# Mutating a nanobody against a Companilactobacillus bacteriocin immunity protein

The starting design was a nanobody (VHH) that sat across two helical stretches of a bacteriocin immunity protein from Companilactobacillus, touching it with all three CDR loops.

Target sequence: MDNSKQKLLLSLLVEFEKSFSKQINESVINQKIEQLVTDSVQELSNKQYRGSLFDKRVNELIKSVNHAKNDEHLIFNDYSRRLWEQISQISQRTTSFETAYSLIDILNSKNASLRL

Starting nanobody: QVQLQESGGGLVQAGGSLRLSCATSTHPDDFFELAWFRQAPGKEREFVAVLYNIVDDTDYANSVKNRFTISRDNAKNTVYLQMNSLKPEDTAVYYCAALVLLLNLEQAVFLLNWGQGTQVTVSS

Co-folded model of the target and the binder:
Amino acid sequence: MDNSKQKLLLSLLVEFEKSFSKQINESVINQKIEQLVTDSVQELSNKQYRGSLFDKRVNELIKSVNHAKNDEHLIFNDYSRRLWEQISQISQRTTSFETAYSLIDILNSKNASLRL
Amino acid sequence: QVQLQESGGGLVQAGGSLRLSCATSTHPDDFFELAWFRQAPGKEREFVAVLYNIVDDTDYANSVKNRFTISRDNAKNTVYLQMNSLKPEDTAVYYCAALVLLLNLEQAVFLLNWGQGTQVTVSS
């Protein structure tokens, strides 16, 4: 089964990695998280990561980054913060095979915009 | 604003082939997803094919797998749908769509833009 949510999340994580890596920040926590995101994107791009395996790995990444943000003074630039909010919101949505196709319509609707 | 224009529709005999084109007004590298949908009379619009541009992957509706191929040509700002082994059931208006992330300092919003459609008619 293909997963439109999975592909959207992976696309957002790739864009987050690009935005976050442009941050010039020498803090230990920012460097640690940058490496974690880079490694996670590479791992999640592997075809073996599908379904629940993909979901579990993404949830582990989200927990680690949110912990660093909340408790270890991780700093996002503005673009990375916006992307992370999208990643977090989409990861929380329930997905079925039929719902995967409707996700694009929901996310793109003016009434269902993911604006903050 | 992204503008999408389909072309290449027409009348074709069952078993034949047709290639649809979708001209895009902006460079395709910025799209998250490029897709084809279709709508037959009296039916809801249905998914046909998607290109996940950022991760360079594709997917197809089961009814068109192994017969249709989505692709793109960045130099021409064009997305294609190659349709082979056409059946009367493939008769529909075909729409291209593009998913764009509008990302700036104030917001992140996904926008789905649609073309106007091109008619494909497959005769038996």

Numbering runs sequentially along each chain and follows no antibody scheme. Every structure and outcome here was predicted in silico, with binding judged by how a model scored the interface.

On the target's N-terminal helix, CDR1 laid Phe32 against Ser11, Leu12 and Glu15. In CDR2, Ile54 met target Ser11 and Val14, Val55 met Leu10, and Tyr52 leaned on Lys7, which formed a salt bridge with binder Asp57. CDR3 placed Phe110 on target Leu8 and Leu12, while its Leu103, Leu105 and Ala108 lay along the target from Asp78 to Gln86.

Each step mutated the best nanobody so far, called the reference, and was judged against it.

## Step 1: valine 55 to arginine, leucine 103 to phenylalanine, alanine 108 to histidine

These mutations were computed to be strongly unfavorable. No reliable pose emerged, so the cause is uncertain. Arginine may have suited target Leu10 poorly, or the new rings may have crowded the helix around Arg82.

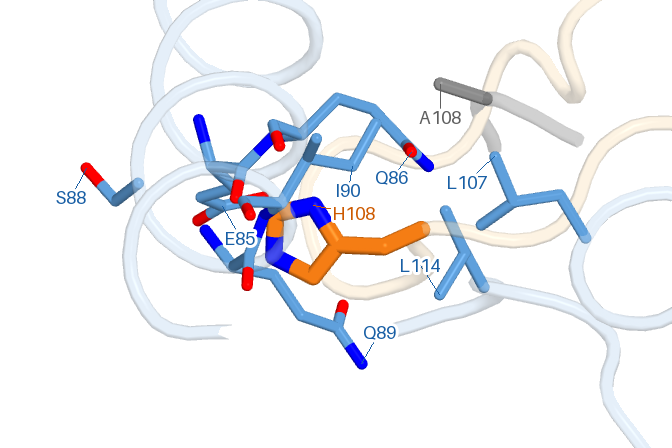
Alanine 108 (old, gray) to histidine (new, orange), overlaid on the earlier pose, with target Gln86, Gln89 and Ile90 in blue. Each close-up shows one of several predicted models, with close polar atoms joined by dashes; only those that persist from model to model count as bonds in the text.

## Step 2: tyrosine 52 to glycine, leucine 99 to tyrosine, leucine 112 to proline

The variant was far inferior by the score and could not be placed with confidence. Glycine removed the ring that had rested on target Lys7. Neither leucine had held a steady contact, though replacing them could have reshaped CDR3.

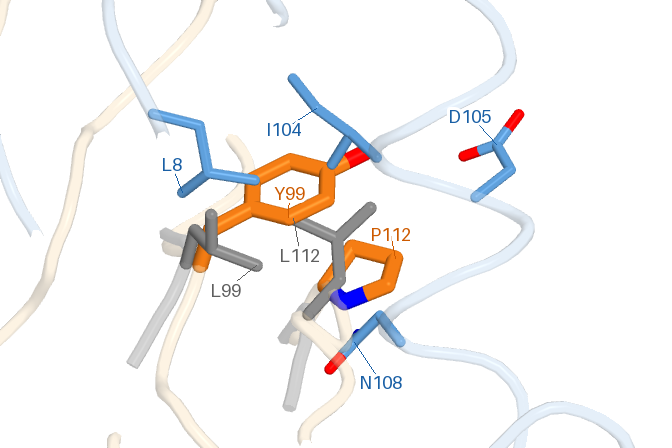
Leucine 112 to proline and leucine 99 to tyrosine, overlaid on the earlier pose near target Leu8 and Ile104.

## Step 3: isoleucine 54 to lysine, valine 55 to isoleucine, alanine 108 to leucine

This set was computed to be favorable and became the reference. Lys54 gave up target Val14 for a salt bridge with Glu15, and Ile55 reached Lys7 as well as Leu10. Leu108 kept alanine's backbone hydrogen bond to target Gln86 while extending its packing from Arg82 to Tyr79, Leu83 and Gln86.

The pose shifted, costing binder Leu103 and Leu105 some contacts and leaving binder Ala97, Leu99 and Leu112 against the target's own Leu103. Charge pairing and fuller packing plausibly helped, but no single mutation can take the credit.

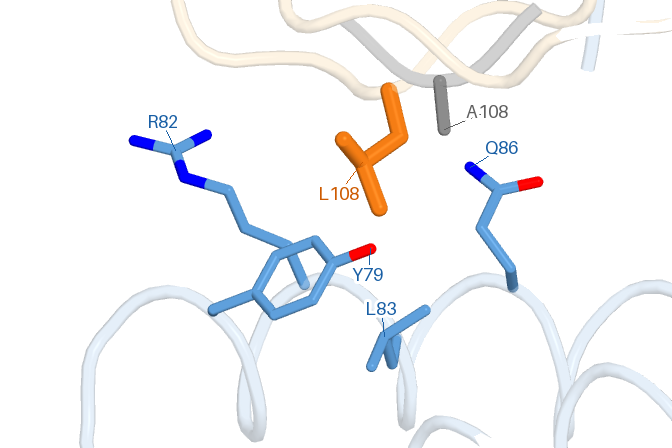
Alanine 108 to leucine, with target Tyr79, Arg82, Leu83 and Gln86.

## Step 4: tyrosine 52 to lysine, leucine 103 to glutamine, leucine 108 to glycine

By the score, this was far inferior to the new reference, and its pose was uncertain. Glycine stripped away the side chain covering target Tyr79 and Leu83, while lysine may have been repelled by target Lys7.

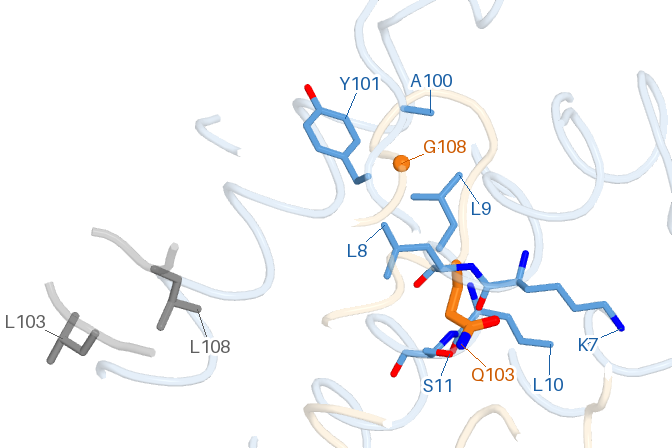
Leucine 108 to glycine and leucine 103 to glutamine, overlaid on the earlier pose near target Lys7, Leu8 and Tyr101.

## Step 5: phenylalanine 32 to leucine, lysine 54 to asparagine, phenylalanine 110 to leucine, leucine 112 to isoleucine

The computed effect was unfavorable. Asn54 replaced the salt bridge with hydrogen bonds to target Ser11, Glu15 and Lys18. Leu32 retained only Ser11, and Leu110 merely grazed Leu8 and Ile90. The new bonds apparently did not repay the lost charge and aromatic packing.

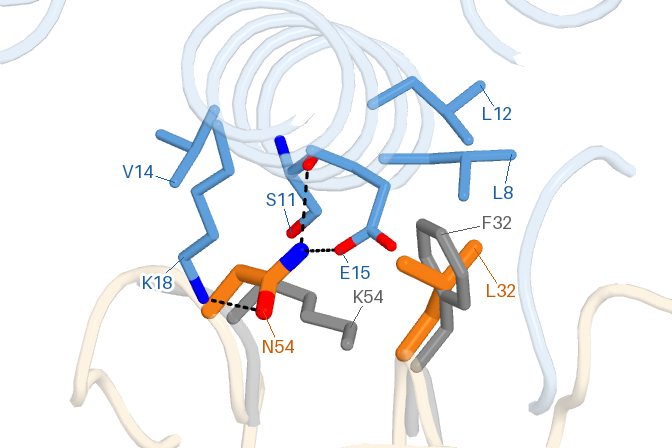
Lysine 54 to asparagine and phenylalanine 32 to leucine, with target Ser11, Glu15 and Lys18.

## Step 6: glutamate 33 to isoleucine, glutamate 106 to tryptophan, glutamine 107 to tryptophan

The change was computed to be roughly neutral, so the reference stood. Ile33 lost glutamate's hydrogen bond to the backbone of target Leu103, and both tryptophans only brushed the surface. The pose moved, adding CDR2 contacts with target Lys7 and Val14 that may have compensated.

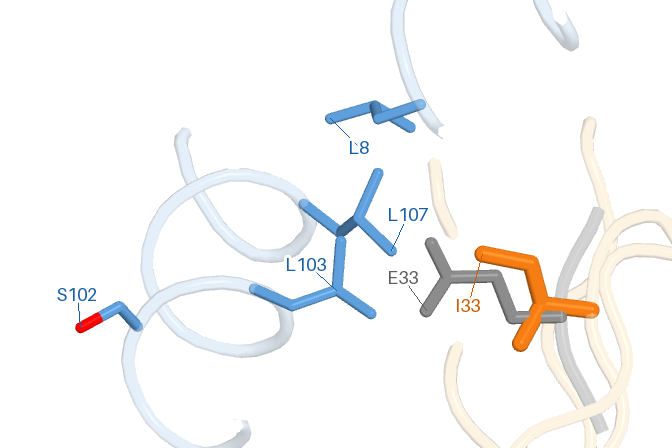
Glutamate 33 to isoleucine, with target Ser102, Leu103 and Leu107.

## Step 7: tyrosine 52 to methionine, alanine 97 to glycine, leucine 99 to histidine, leucine 103 to valine

This combination scored as far inferior and gave no dependable pose. Binder Ala97 and Leu99 had packed against target Leu103, which glycine and a polar histidine would probably cover less well. The ring beside target Lys7 was also gone.

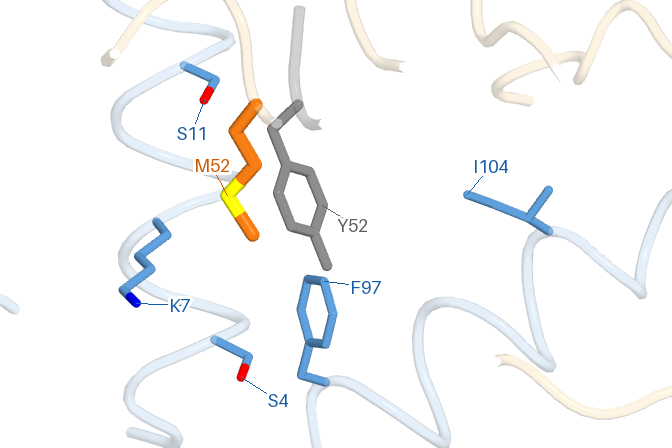
Tyrosine 52 to methionine, with target Ser4, Lys7 and Ser11.

## Step 8: tyrosine 52 to glutamate, glutamate 106 to tyrosine, leucine 108 to methionine, valine 109 to tyrosine

The prediction was strongly unfavorable. Glu52 lay against target Lys7 without forming a salt bridge. In a shifted pose, Met108 left target Tyr79, Arg82 and Leu83 for Leu116, and binder Phe110 lost Leu12, suggesting that CDR3 had slipped from its hydrophobic seat.

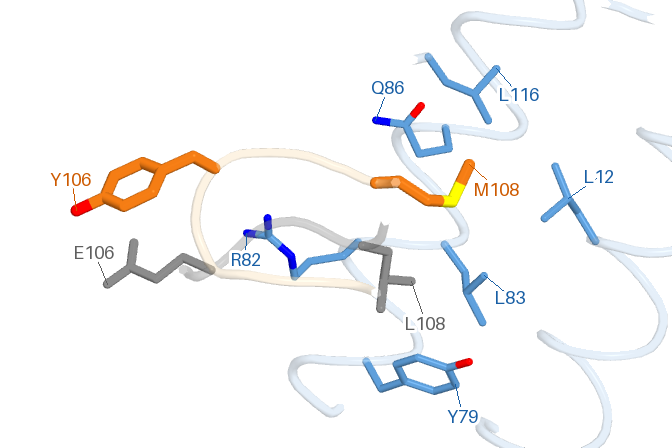
Leucine 108 to methionine and glutamate 106 to tyrosine, with target Arg82, Gln86 and Leu116.

## Step 9: phenylalanine 32 to leucine, leucine 103 to proline, glutamate 106 to aspartate, glutamine 107 to serine

The variant was superior by the score, and all four mutations were carried forward. Leu32 touched only target Leu12, while Pro103, Asp106 and Ser107 skimmed Arg82, so their own contacts hardly explain the gain. Elsewhere, binder Leu105 regained its backbone hydrogen bond to target Arg82, and Phe110 reached Ile90. Proline and its shorter neighbors may have settled CDR3 into a better shape.

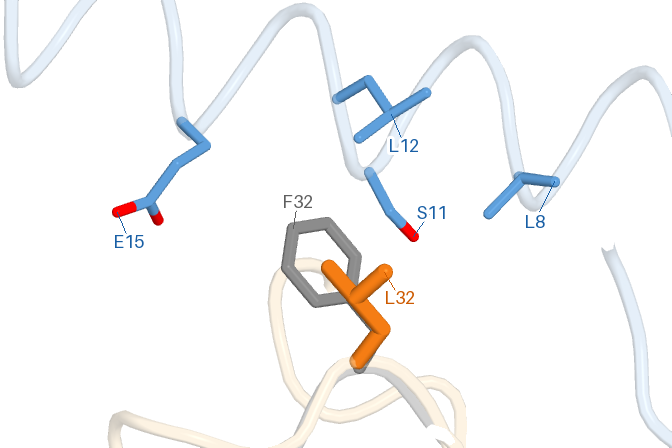
Phenylalanine 32 to leucine, with target Leu8, Ser11, Leu12 and Glu15.

## Step 10: alanine 35 to methionine, tyrosine 52 to glutamine, alanine 97 to leucine

Against the updated reference, these were computed to be highly unfavorable. Both alanines had sat against target Leu103, and their larger replacements met Ile104 or grazed Tyr101 instead. The nanobody moved and its Phe110 lost target Leu8 and Ile90, perhaps because the added bulk did not fit.

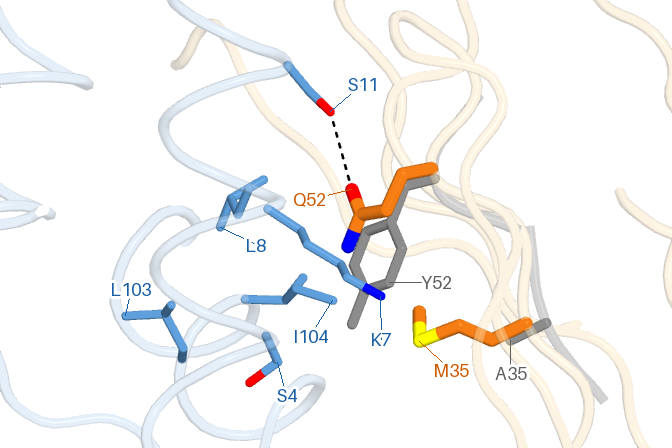
Tyrosine 52 to glutamine and alanine 35 to methionine, with target Lys7, Leu103 and Ile104.

## Step 11: isoleucine 55 to proline, leucine 105 to alanine, leucine 108 to glutamate, asparagine 113 to glutamate

The result was far inferior by the score, with no trustworthy placement. Glu108 would have brought a charge against target Tyr79 and Leu83, where leucine had packed, and proline may have distorted CDR2.

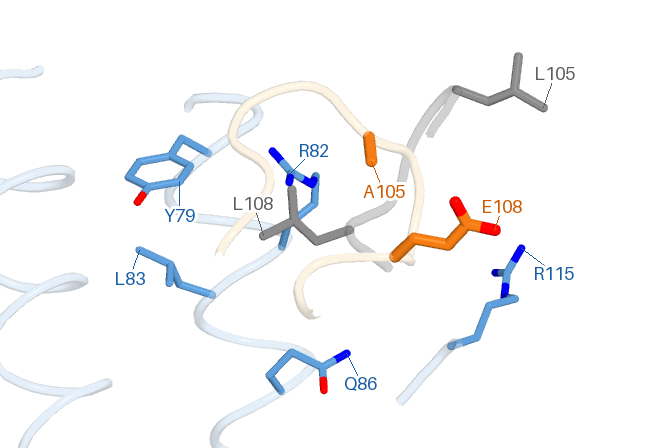
Leucine 108 to glutamate and leucine 105 to alanine, with target Tyr79, Arg82 and Leu83.

## Step 12: alanine 97 to tryptophan, leucine 101 to tryptophan, serine 107 to glutamine, leucine 112 to valine

Together these were computed to be unfavorable. In a shifted pose, Trp101 turned a glancing contact into packing on target Tyr79, Arg82, Leu83 and Gln86, but binder Leu108 lost the first two, as though they competed. Trp97 still met target Leu103, whereas Val112 let go of it and Ile106.

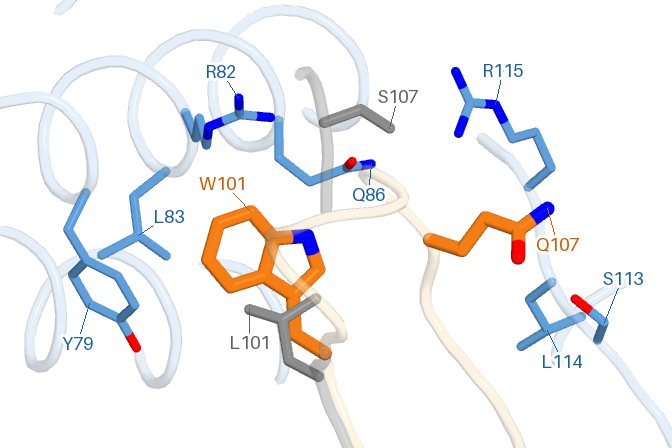
Leucine 101 to tryptophan and serine 107 to glutamine, with target Tyr79, Leu83 and Arg115.

## Step 13: glutamate 33 to glutamine, tyrosine 52 to isoleucine, proline 103 to isoleucine

This variant scored as far inferior and found no convincing pose. It altered the hydrogen-bonding partner of target Ser102, the ring against Lys7 and the CDR3 proline at once, so the cause cannot be assigned.

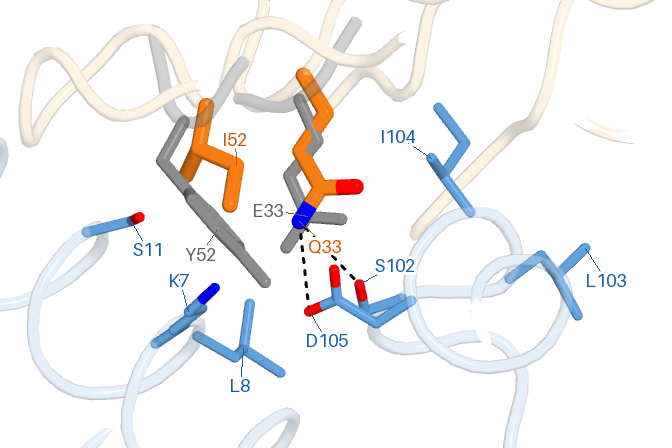
Glutamate 33 to glutamine and tyrosine 52 to isoleucine, with target Lys7, Ser102 and Leu103.

## Step 14: lysine 54 to asparagine, phenylalanine 110 to leucine, leucine 112 to isoleucine

The trio was computed to be strongly unfavorable. As in step 5, Asn54 traded the salt bridge to target Glu15 for hydrogen bonds. Leu110 bonded to the backbone of target Leu114 but lost Leu8 and Ile90. Ile112 kept leucine's contacts, making the other two mutations likelier causes.

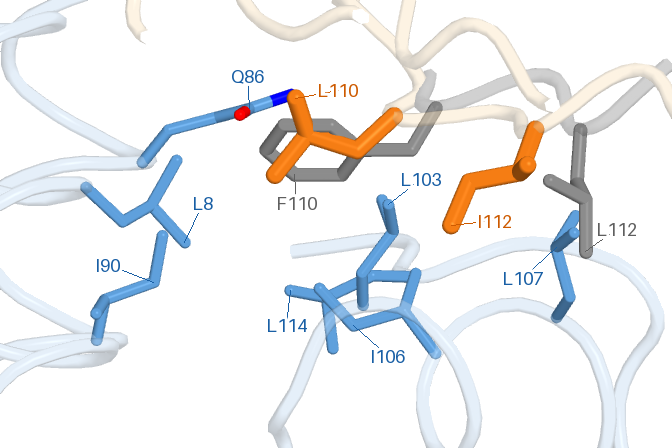
Phenylalanine 110 to leucine and leucine 112 to isoleucine, with target Leu8, Ile90, Ile106 and Leu114.

## Step 15: glutamate 33 to glycine, serine 107 to aspartate, leucine 108 to serine

By the score, the variant was inferior. The pose shifted and Asp107 formed a salt bridge with target Lys110, but Gly33 lost target Ser102 and Leu103. Ser108 kept only the backbone bond to Gln86, which suggests that leucine's side chain had mattered too.

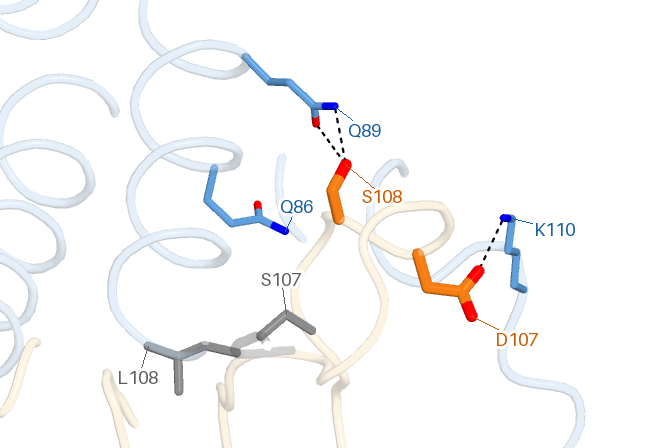
Leucine 108 to serine and serine 107 to aspartate near target Gln86 and Lys110, with the old binder overlaid on the new pose.

## Step 16: alanine 35 to proline, tyrosine 52 to histidine, isoleucine 55 to leucine, leucine 99 to phenylalanine

The computed outcome was highly unfavorable. His52 and Leu55 still met target Lys7, but Pro35 and Phe99 left target Leu103 as the nanobody moved. Binder Lys54 also lost its salt bridge, so the cost was probably spread across the interface.

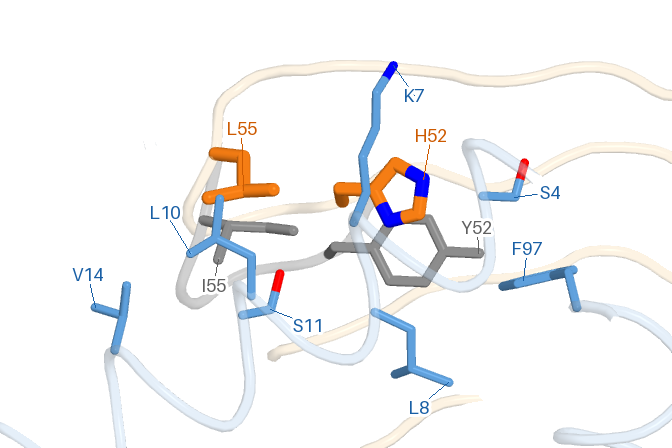
Tyrosine 52 to histidine and isoleucine 55 to leucine, with target Ser4, Lys7 and Leu10.

## Step 17: glutamate 33 to tyrosine, lysine 54 to serine, aspartate 106 to valine, leucine 112 to methionine

This set was far inferior by the score. Ser54 offered target Glu15 a hydrogen bond but no countercharge. In the altered pose, Tyr33 lost the hydrogen bonds to target Ser102 and Leu103, and Met112 moved to Ile104, likely loosening that patch as well.

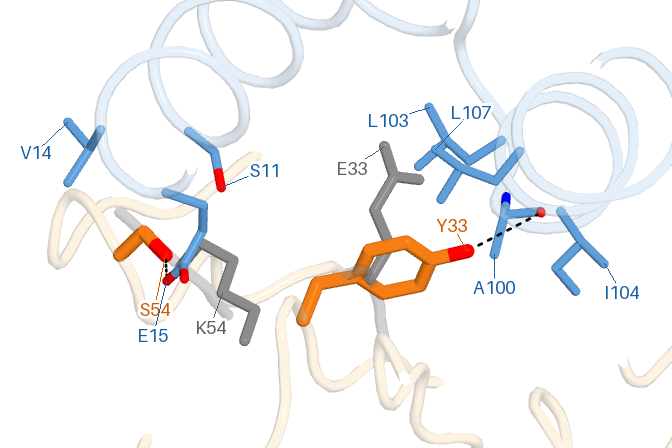
Lysine 54 to serine and glutamate 33 to tyrosine, with target Glu15, Leu103 and Ile104.

## Step 18: threonine 58 to leucine, leucine 105 to arginine, phenylalanine 110 to tyrosine

The mutations were computed to be unfavorable. Leu58 made no lasting contact, and Arg105 preserved the backbone bond to target Arg82. Tyr110 exchanged packing on Ile90 for a hydrogen bond to Gln86, which lost its bond to binder Leu108. The added hydroxyl may have suited this largely nonpolar site poorly.

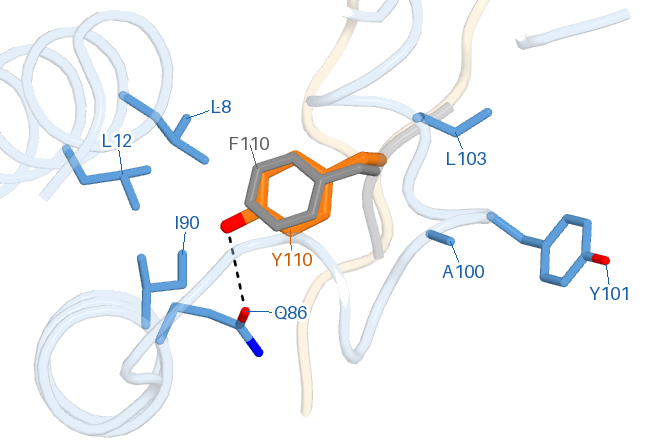
Phenylalanine 110 to tyrosine, with target Leu8, Gln86 and Ile90.

## Step 19: leucine 32 to valine, isoleucine 55 to glutamate, leucine 99 to proline, leucine 112 to isoleucine

The variant scored as far inferior, and its pose was unresolved. All four original side chains had touched target leucines, so a charge beside Leu10 or a proline beside Leu103 could have disrupted the packing.

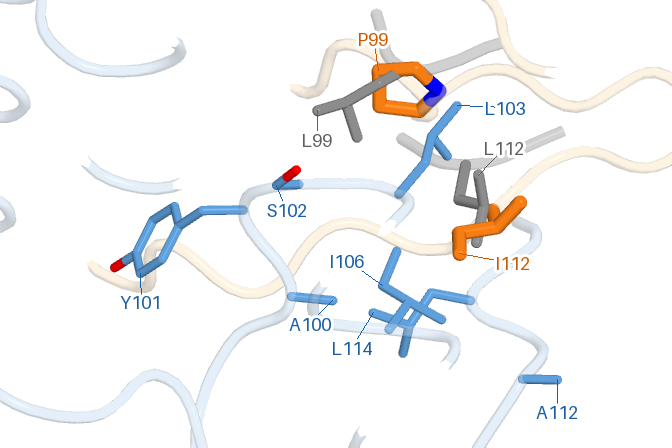
Leucine 112 to isoleucine and leucine 99 to proline, overlaid on the earlier pose near target Leu103 and Ile106.

## The final design and what the target wants

The best design came from step 9 and was superior to the start by the score, with a moderately confident predicted interface. It carried Lys54, Ile55 and Leu108 from step 3, plus Leu32, Pro103, Asp106 and Ser107.

Final nanobody: QVQLQESGGGLVQAGGSLRLSCATSTHPDDFLELAWFRQAPGKEREFVAVLYNKIDDTDYANSVKNRFTISRDNAKNTVYLQMNSLKPEDTAVYYCAALVLLPNLDSLVFLLNWGQGTQVTVSS

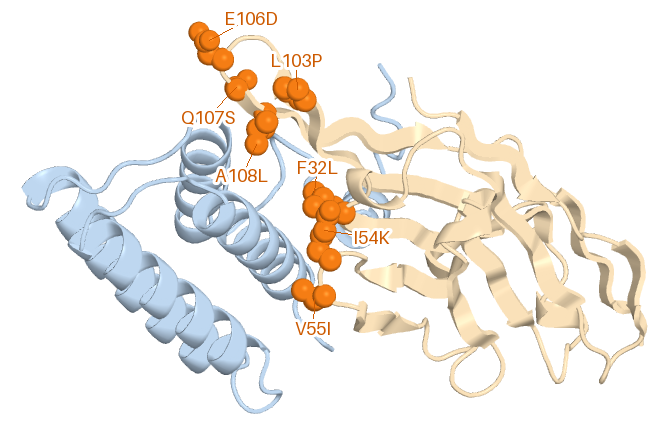
The final complex, with the target pale blue, the binder pale orange and the mutated side chains as orange spheres.

Because mutations always came in groups, preferences at single positions remain inferences. Along the target's N-terminal helix, the predictions favored a positive charge at binder position 54 for Glu15, aliphatic side chains at 32 and 55 for Leu12 and Leu10, and Tyr52 with Asp57 around Lys7. Every variant that replaced Tyr52 scored far lower.

In CDR3, they favored leucine at 108 against target Tyr79, Arg82 and Leu83, phenylalanine at 110 against Leu8 and Ile90, and a backbone able to hydrogen-bond with Arg82 and Gln86. Target Leu103 was best surrounded by the binder's small Ala35 and Ala97 and hydrophobic Phe37, Leu99 and Leu112, with Glu33 bonding to its backbone.

The predictions went against variants that swapped Lys54 for a neutral polar residue, made position 108 polar, put a charge at 55, or replaced Leu99 or Phe110. They generally favored keeping the salt bridge to target Glu15 and the hydrophobic packing over trading either for new hydrogen bonds.